# Mutations in a minibinder against a putative colanic acid biosynthesis acetyltransferase

The target was a putative bacterial colanic acid biosynthesis acetyltransferase.

Target sequence: MEFKTPYSKRNKFRRLVWSMVWTCLARPFPRSMAMGWKRMLLRAFGAKIASTAMVYATAHVFQPWLLIMDDYACLAEGVDCYNTVLVRIGRNATVSQRAFLCTAGHDITDPHHHQTDAPIVIGDRAWVCAEVFVGQGATVGEGAVCAARAVVIKDVEPWTMVGGNPAKFIKKRKIK

Starting binder: SLPSLKKLEELLMEEGGQAYAYLMRVMARYRDAKTPEEKARAGAFLRRKLPKYREYFDVIGLEPLVKAAERLIADLEAAS

A model of the two together, with the target as the first chain:
Amino acid sequence: MEFKTPYSKRNKFRRLVWSMVWTCLARPFPRSMAMGWKRMLLRAFGAKIASTAMVYATAHVFQPWLLIMDDYACLAEGVDCYNTVLVRIGRNATVSQRAFLCTAGHDITDPHHHQTDAPIVIGDRAWVCAEVFVGQGATVGEGAVCAARAVVIKDVEPWTMVGGNPAKFIKKRKIK
Amino acid sequence: SLPSLKKLEELLMEEGGQAYAYLMRVMARYRDAKTPEEKARAGAFLRRKLPKYREYFDVIGLEPLVKAAERLIADLEAAS
């Protein structure tokens, strides 16, 4: 069985142009400086970015046209948003330093190791802590917390904390 | 089983590519479930995955897939 590549020549070129634009025009403004400008660059390349969302200078967005960020959503320093398909970051959700959102994977039963893809949703008020991996197709539920360095390969229930590799339930999240 | 499931499967096959293999496997688990308990679990799992796929299809402008996903979401909710 043969599968089509998910990337056209036009898509590869668009990604190259985007990479150059972010590197040359956004990253020179460190951390959260010139955030309005950074949002405008993302929108110019098709991202749906709320006016209060934050994308820090060293964050990497693979395909901005497949990114949605709601109000007060944050992609912190060093985050890798590897969105081969749609990623949504909900209202007041934080994706913390060096976390990795990876919509790509592979079917180990496929002898050709073709890439598979599945969208990720980071729910409203969710907190993806530092260096967390979120795998393809996962939904991190509203208000959920993924503890630092967790490997999240399944959906996370709303208002729960998970941790470890693979991530497992730790406790319910209480907000004072 | 559900005509809406069969329709979405048909459209995904026409689009091709392994980008949809993940969703196709989730749908097949539901279609091929042998017990009521397995069907319920597979259905709940599919119901959780479909909305973000519907949104993805909408973002990339594949309207027939949007409509098919919406119909399946509705049918699965009615069956739950």

Every verdict on binding, like every structure, came from prediction rather than measurement.

## Helices 2 and 3 along the target's 114–121 segment

Trial 1 introduced F45H/K52A into the binder's helix 3. F45 had no persistent target contact, whereas K52 lay against target P119, I120, V121 and G137 and hydrogen-bonded to T139 and the G137 backbone. The pair was predicted to improve binding and became the incumbent, the design carried forward. A52 touched only target P119, H45 made no lasting contact, and binder V59 eased away from target L86. These losses did not explain the gain, which could not be assigned to either mutation.

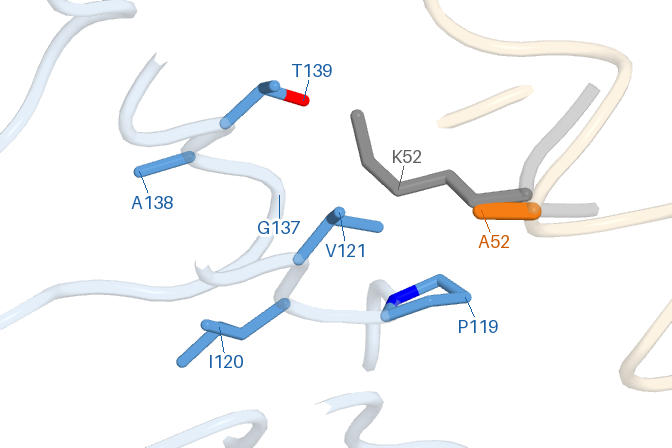
K52A beside target P119, V121, G137 and T139, with the old side chain gray, the new one orange and target residues blue. Each close-up shows one of several predicted models, with close polar atoms joined by dashes; the text counts only contacts that most of the models share.

Trial 2 made A19Q in helix 2, where alanine only grazed target D117. The variant ranked better and became the incumbent. Q19 rested against target P6 and D117 and formed two hydrogen bonds with D117, one between backbones, while binder Q18 gained a hydrogen bond to target H114. The longer, polar side chain probably supplied a partner for the aspartate that a methyl group could not.

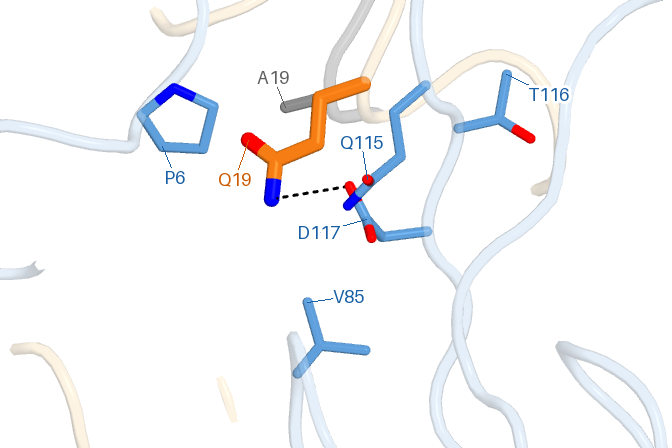
A19Q near target P6 and D117.

Trial 3, Q19L/Y22E, replaced that glutamine along with a tyrosine that touched target A118, Q136 and G137 and hydrogen-bonded to the G137 backbone. Together they were predicted to impair binding severely, and no reliable bound arrangement emerged. Leucine's side chain cannot hydrogen-bond and glutamate lacks a broad ring, so either could have been responsible.

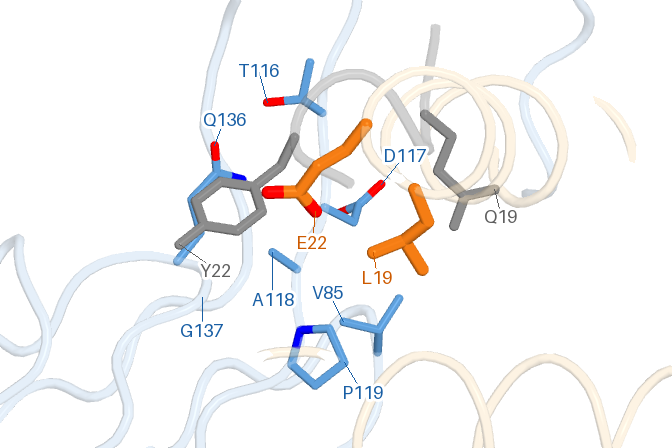
Q19L/Y22E overlaid on the incumbent's pose, with target D117, A118, Q136 and G137.

## Helix 2 at target H114

Trial 4 tested Q18E, altering a glutamine that leaned on target H114 and hydrogen-bonded to it. This design ranked worse. E18 still touched the histidine but lost the bond. Binder Q19 and Y53 also lost their bonds to the target D117 backbone, and binder Y22 left target Q136, suggesting that the added charge unsettled the neighbouring interface in this background.

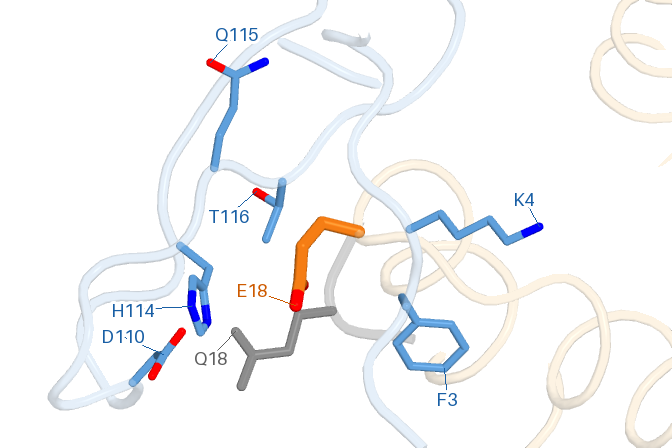
Q18E near target F3, D110 and H114.

Trial 5, E10R/Q18E, combined the same change beside target H114 with one at a helix 1 glutamate lacking any regular target contact. Predicted binding was essentially unchanged, and the incumbent stayed. E18 again touched the histidine without a hydrogen bond, and R10 found no stable partner. The arginine may have offset the cost of Q18E indirectly, perhaps through overall charge.

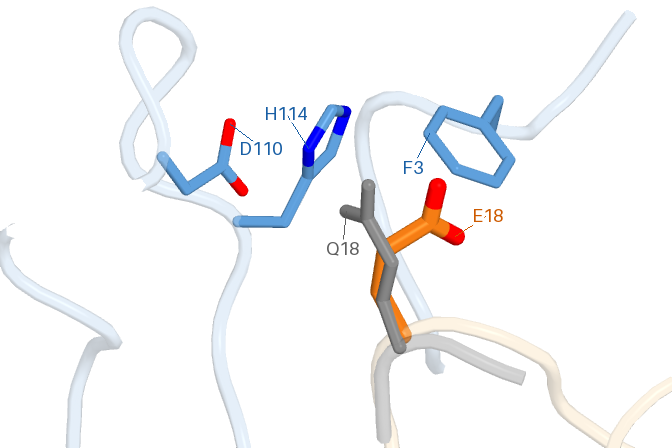
Q18E from trial 5, with target F3, D110 and H114.

## The helix faces between target R88 and G137

Trial 6 made Y22R/E55R. Y22 lay across target A118, Q136 and G137, while E55 touched target I68 and L86 and formed a salt bridge with R88. The variant ranked far worse and could not be placed with confidence. Repulsion from target R88 was a plausible cause, but so was loss of the aromatic ring.

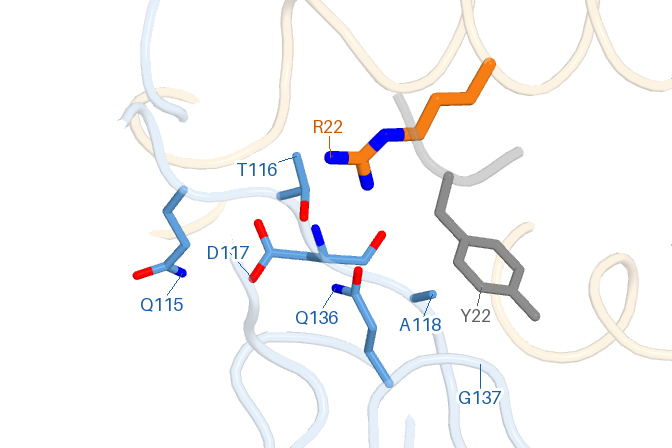
Y22R overlaid on the incumbent's pose, with target A118, Q136 and G137.

In trial 7, Y53W/I60L, the original tyrosine contacted target A118 and P119 and hydrogen-bonded to the D117 backbone, while the isoleucine brushed target L66. The ranking hardly moved, so the incumbent was retained. W53 covered target D117, A118 and P119 without the bond, and L60 remained peripheral. Binder Q18 lost its bond to target H114, and binder Q19 its packing and backbone bond with target D117. The larger ring may have compensated.

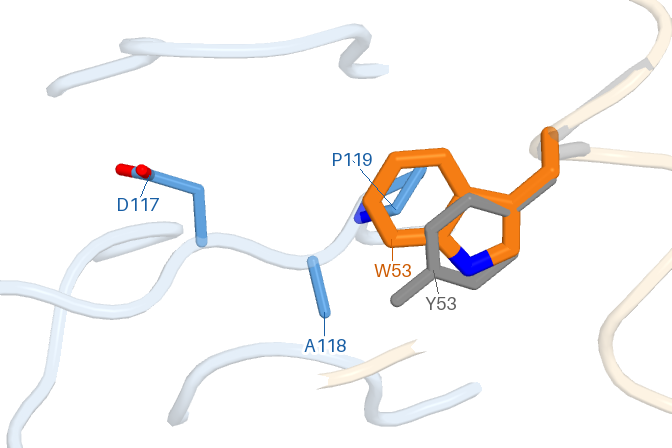
Y53W beside target D117, A118 and P119.

Trial 8, Q18D/Q19F, exchanged the two glutamines bonded to target H114 and D117. It was predicted to diminish binding sharply and gave no dependable complex. Removing both amides probably weakened recognition of this polar loop, although the separate effects were unresolved.

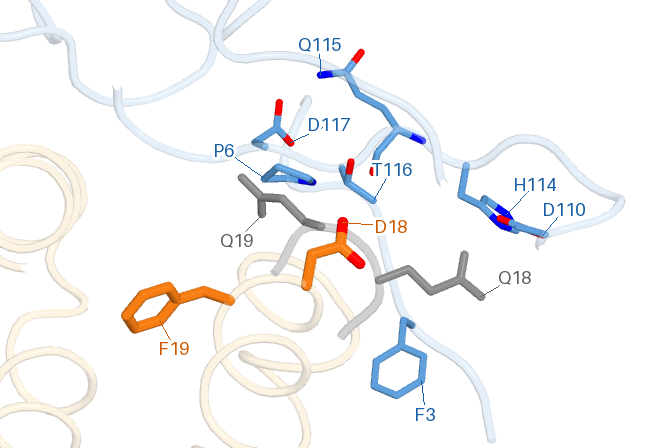
Q18D/Q19F overlaid on the incumbent's pose, with target P6, D110, H114 and D117.

Trial 9 introduced G16V/E55Q, changing a loop glycine that skimmed target F3 and K4 and the glutamate paired with target R88. The result ranked far worse, with its placement uncertain. Valine may have strained a turn that needed glycine's flexibility, or the neutral amide may have been a poor substitute for the salt bridge.

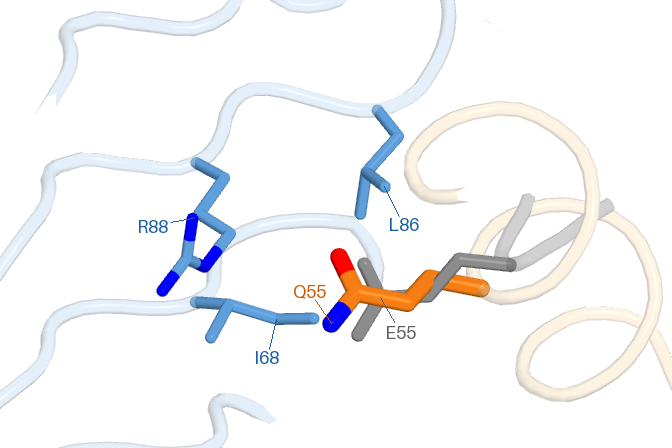
E55Q with target I68, L86 and R88.

Trial 10, Q19R/V59S, altered the partner of target D117 and a valine in marginal contact with target K48, W65, L66 and L86. These mutations were predicted to impair binding greatly, leaving no trustworthy model of the contacts. Although arginine can pair with aspartate, it may have been too long here; serine may also have destabilized helix 3.

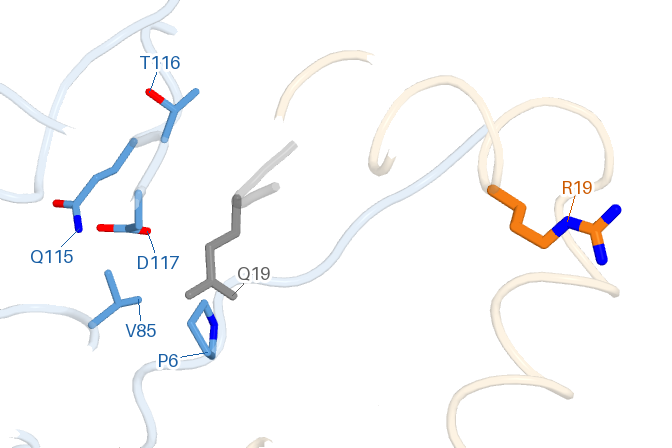
Q19R overlaid on the incumbent's pose, with target P6, V85 and D117.

## The target's 114–117 loop and the helix 3 backbone

Trial 11 made Q18E/P51I. Q18 was hydrogen-bonded to target H114, and P51 sat within helix 3 without sustained target contact. The combination was predicted to boost binding and became the incumbent. E18 kept only its packing against the histidine, I51 made no lasting contact, and binder R48 newly touched target T139. Because Q18E alone had ranked worse, the gain probably depended on P51I: proline interrupts helical hydrogen bonding, and its removal may have steadied the helix.

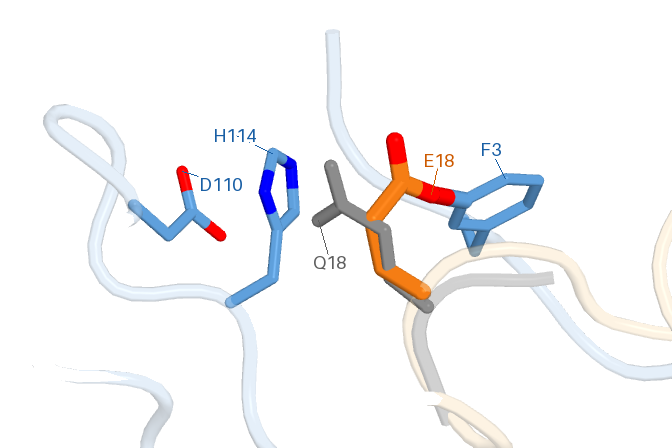
Q18E from trial 11, with target F3, D110 and H114.

Trial 12 tested Q19F alone, replacing the residue doubly hydrogen-bonded to target D117. It ranked worse. F19 contacted target P6, V85 and D117 but made neither bond, and binder E18 came close to the similarly charged target D110. Wider nonpolar contact apparently could not make up for the polar pairing.

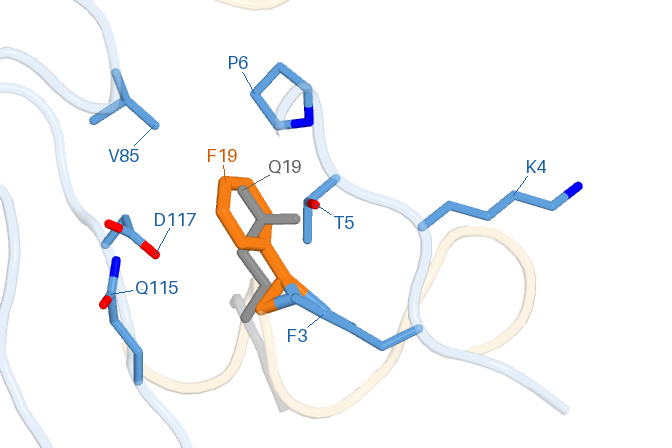
Q19F among target P6, V85 and D117.

## Contacts around target D107, D155 and P119

Trial 13, R25K/R48N, changed two arginines: R25 formed a salt bridge with target D107, and R48 bridged to target D155 while touching T139. The variant ranked about level and was not adopted. K25 preserved its bridge, whereas N48 scarcely reached either partner. The bridge from position 48 thus seemed dispensable, perhaps because binder K49 also paired with target D155.

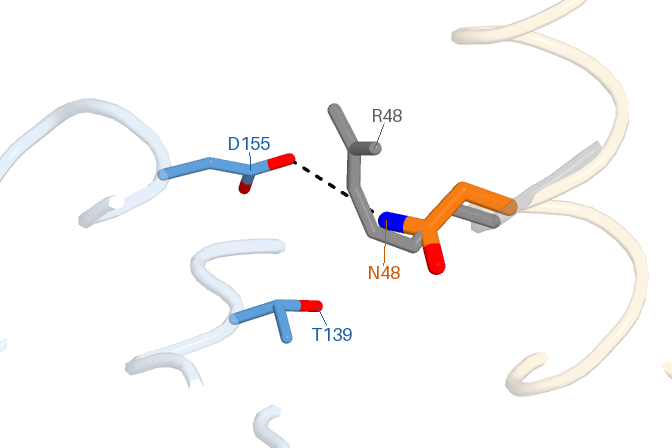
R48N near target T139 and D155.

Trial 14 applied E18Y/A52V to residues resting on target H114 and P119, respectively. No clear change in binding was predicted, and the incumbent remained. Y18 additionally reached target F3, and V52 target V121, while binder A21 and Y56 gained contacts with target T116 and P119. However, binder R48 lost its contacts with target T139 and D155, and binder K49 its bond to that threonine. Gains and losses may have cancelled.

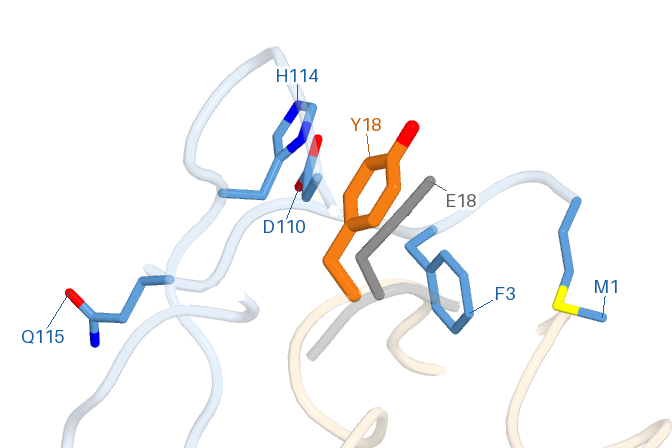
E18Y near target F3 and H114.

## The aromatic contacts and the bridge to target R88

Trial 15 isolated Y53W, at the tyrosine that lay on target A118 and P119 and bonded to the D117 backbone. It ranked alongside the incumbent without replacing it. W53 touched all three residues but lacked the bond, and binder Y22 lost its bond to target G137. Ring packing appeared to matter more than either hydrogen bond.

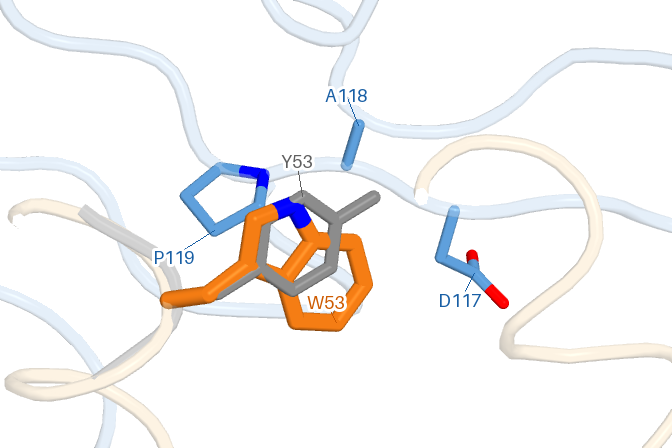
Y53W from trial 15, with target D117, A118 and P119.

Trial 16 made E55P, at the glutamate that lay against target I68 and L86 and paired with R88. This single mutation was predicted to diminish binding drastically, and no convincing complex was obtained. Proline both removed the charge and probably distorted helix 3, so the result did not isolate the salt bridge.

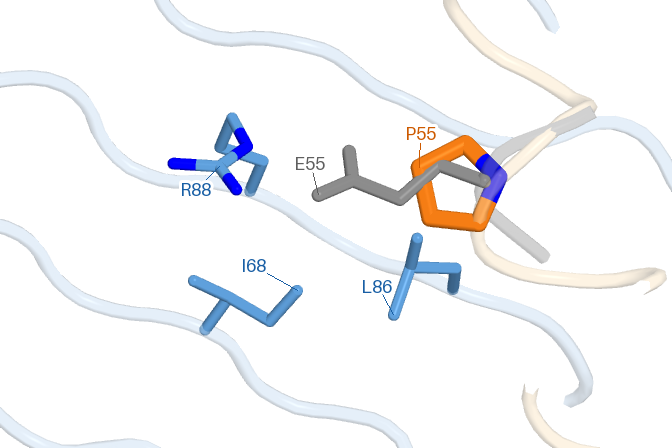
E55P overlaid on the incumbent's pose, with target I68, L86 and R88.

Trial 17, Y22F/Y53H, replaced the tyrosines hydrogen-bonded to the target backbone at G137 and D117. The design ranked much the same and was not carried forward. Both bonds disappeared, as did the contact of binder R48 with target T139, but both rings kept their packing partners. This suggested that the hydroxyl groups contributed little.

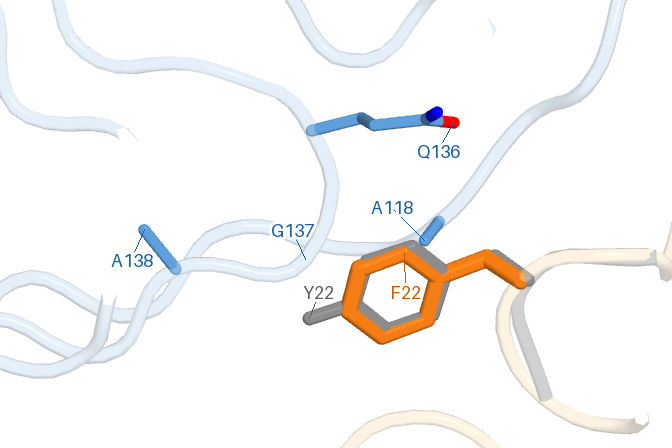
Y22F beside target A118, Q136 and G137.

## The interface as a whole

The best design was that of trial 11, carrying Q18E/A19Q/F45H/P51I/K52A. It ranked far better than the starting binder, and its interface was predicted with confidence.

Final binder: SLPSLKKLEELLMEEGGEQYAYLMRVMARYRDAKTPEEKARAGAHLRRKLIAYREYFDVIGLEPLVKAAERLIADLEAAS

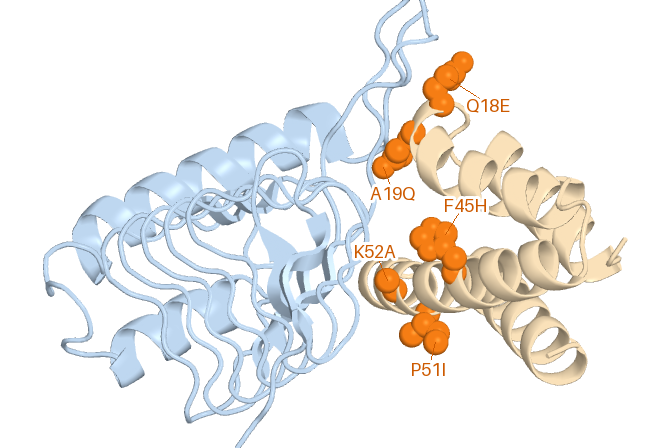
The whole final complex, with the target pale blue, the binder pale orange and side chains that differ from the start as orange spheres.

The predictions favored two helices laid against a target surface made largely of loops. On helix 2, they preferred glutamine at position 19 for hydrogen bonding to target D117, an aromatic ring at 22 over target A118, Q136 and G137, and either arginine or lysine at 25 opposite target D107. On helix 3, they favored glutamate at 55 facing target R88 and, by inference, isoleucine over proline at 51. Tyrosine, tryptophan and histidine were all accommodated at 53, and a small side chain sufficed at 52. Binder K49, paired with target D155, and binder Y56, against target L66, V85 and L86, also formed the interface but were never varied.

Binder position 48 appeared tolerant, and the effect of position 18 depended on accompanying mutations. The predictions disfavored every variant that replaced binder Q19 or E55 or put a charge at position 22, although most of these carried a second mutation that could have shared the cost.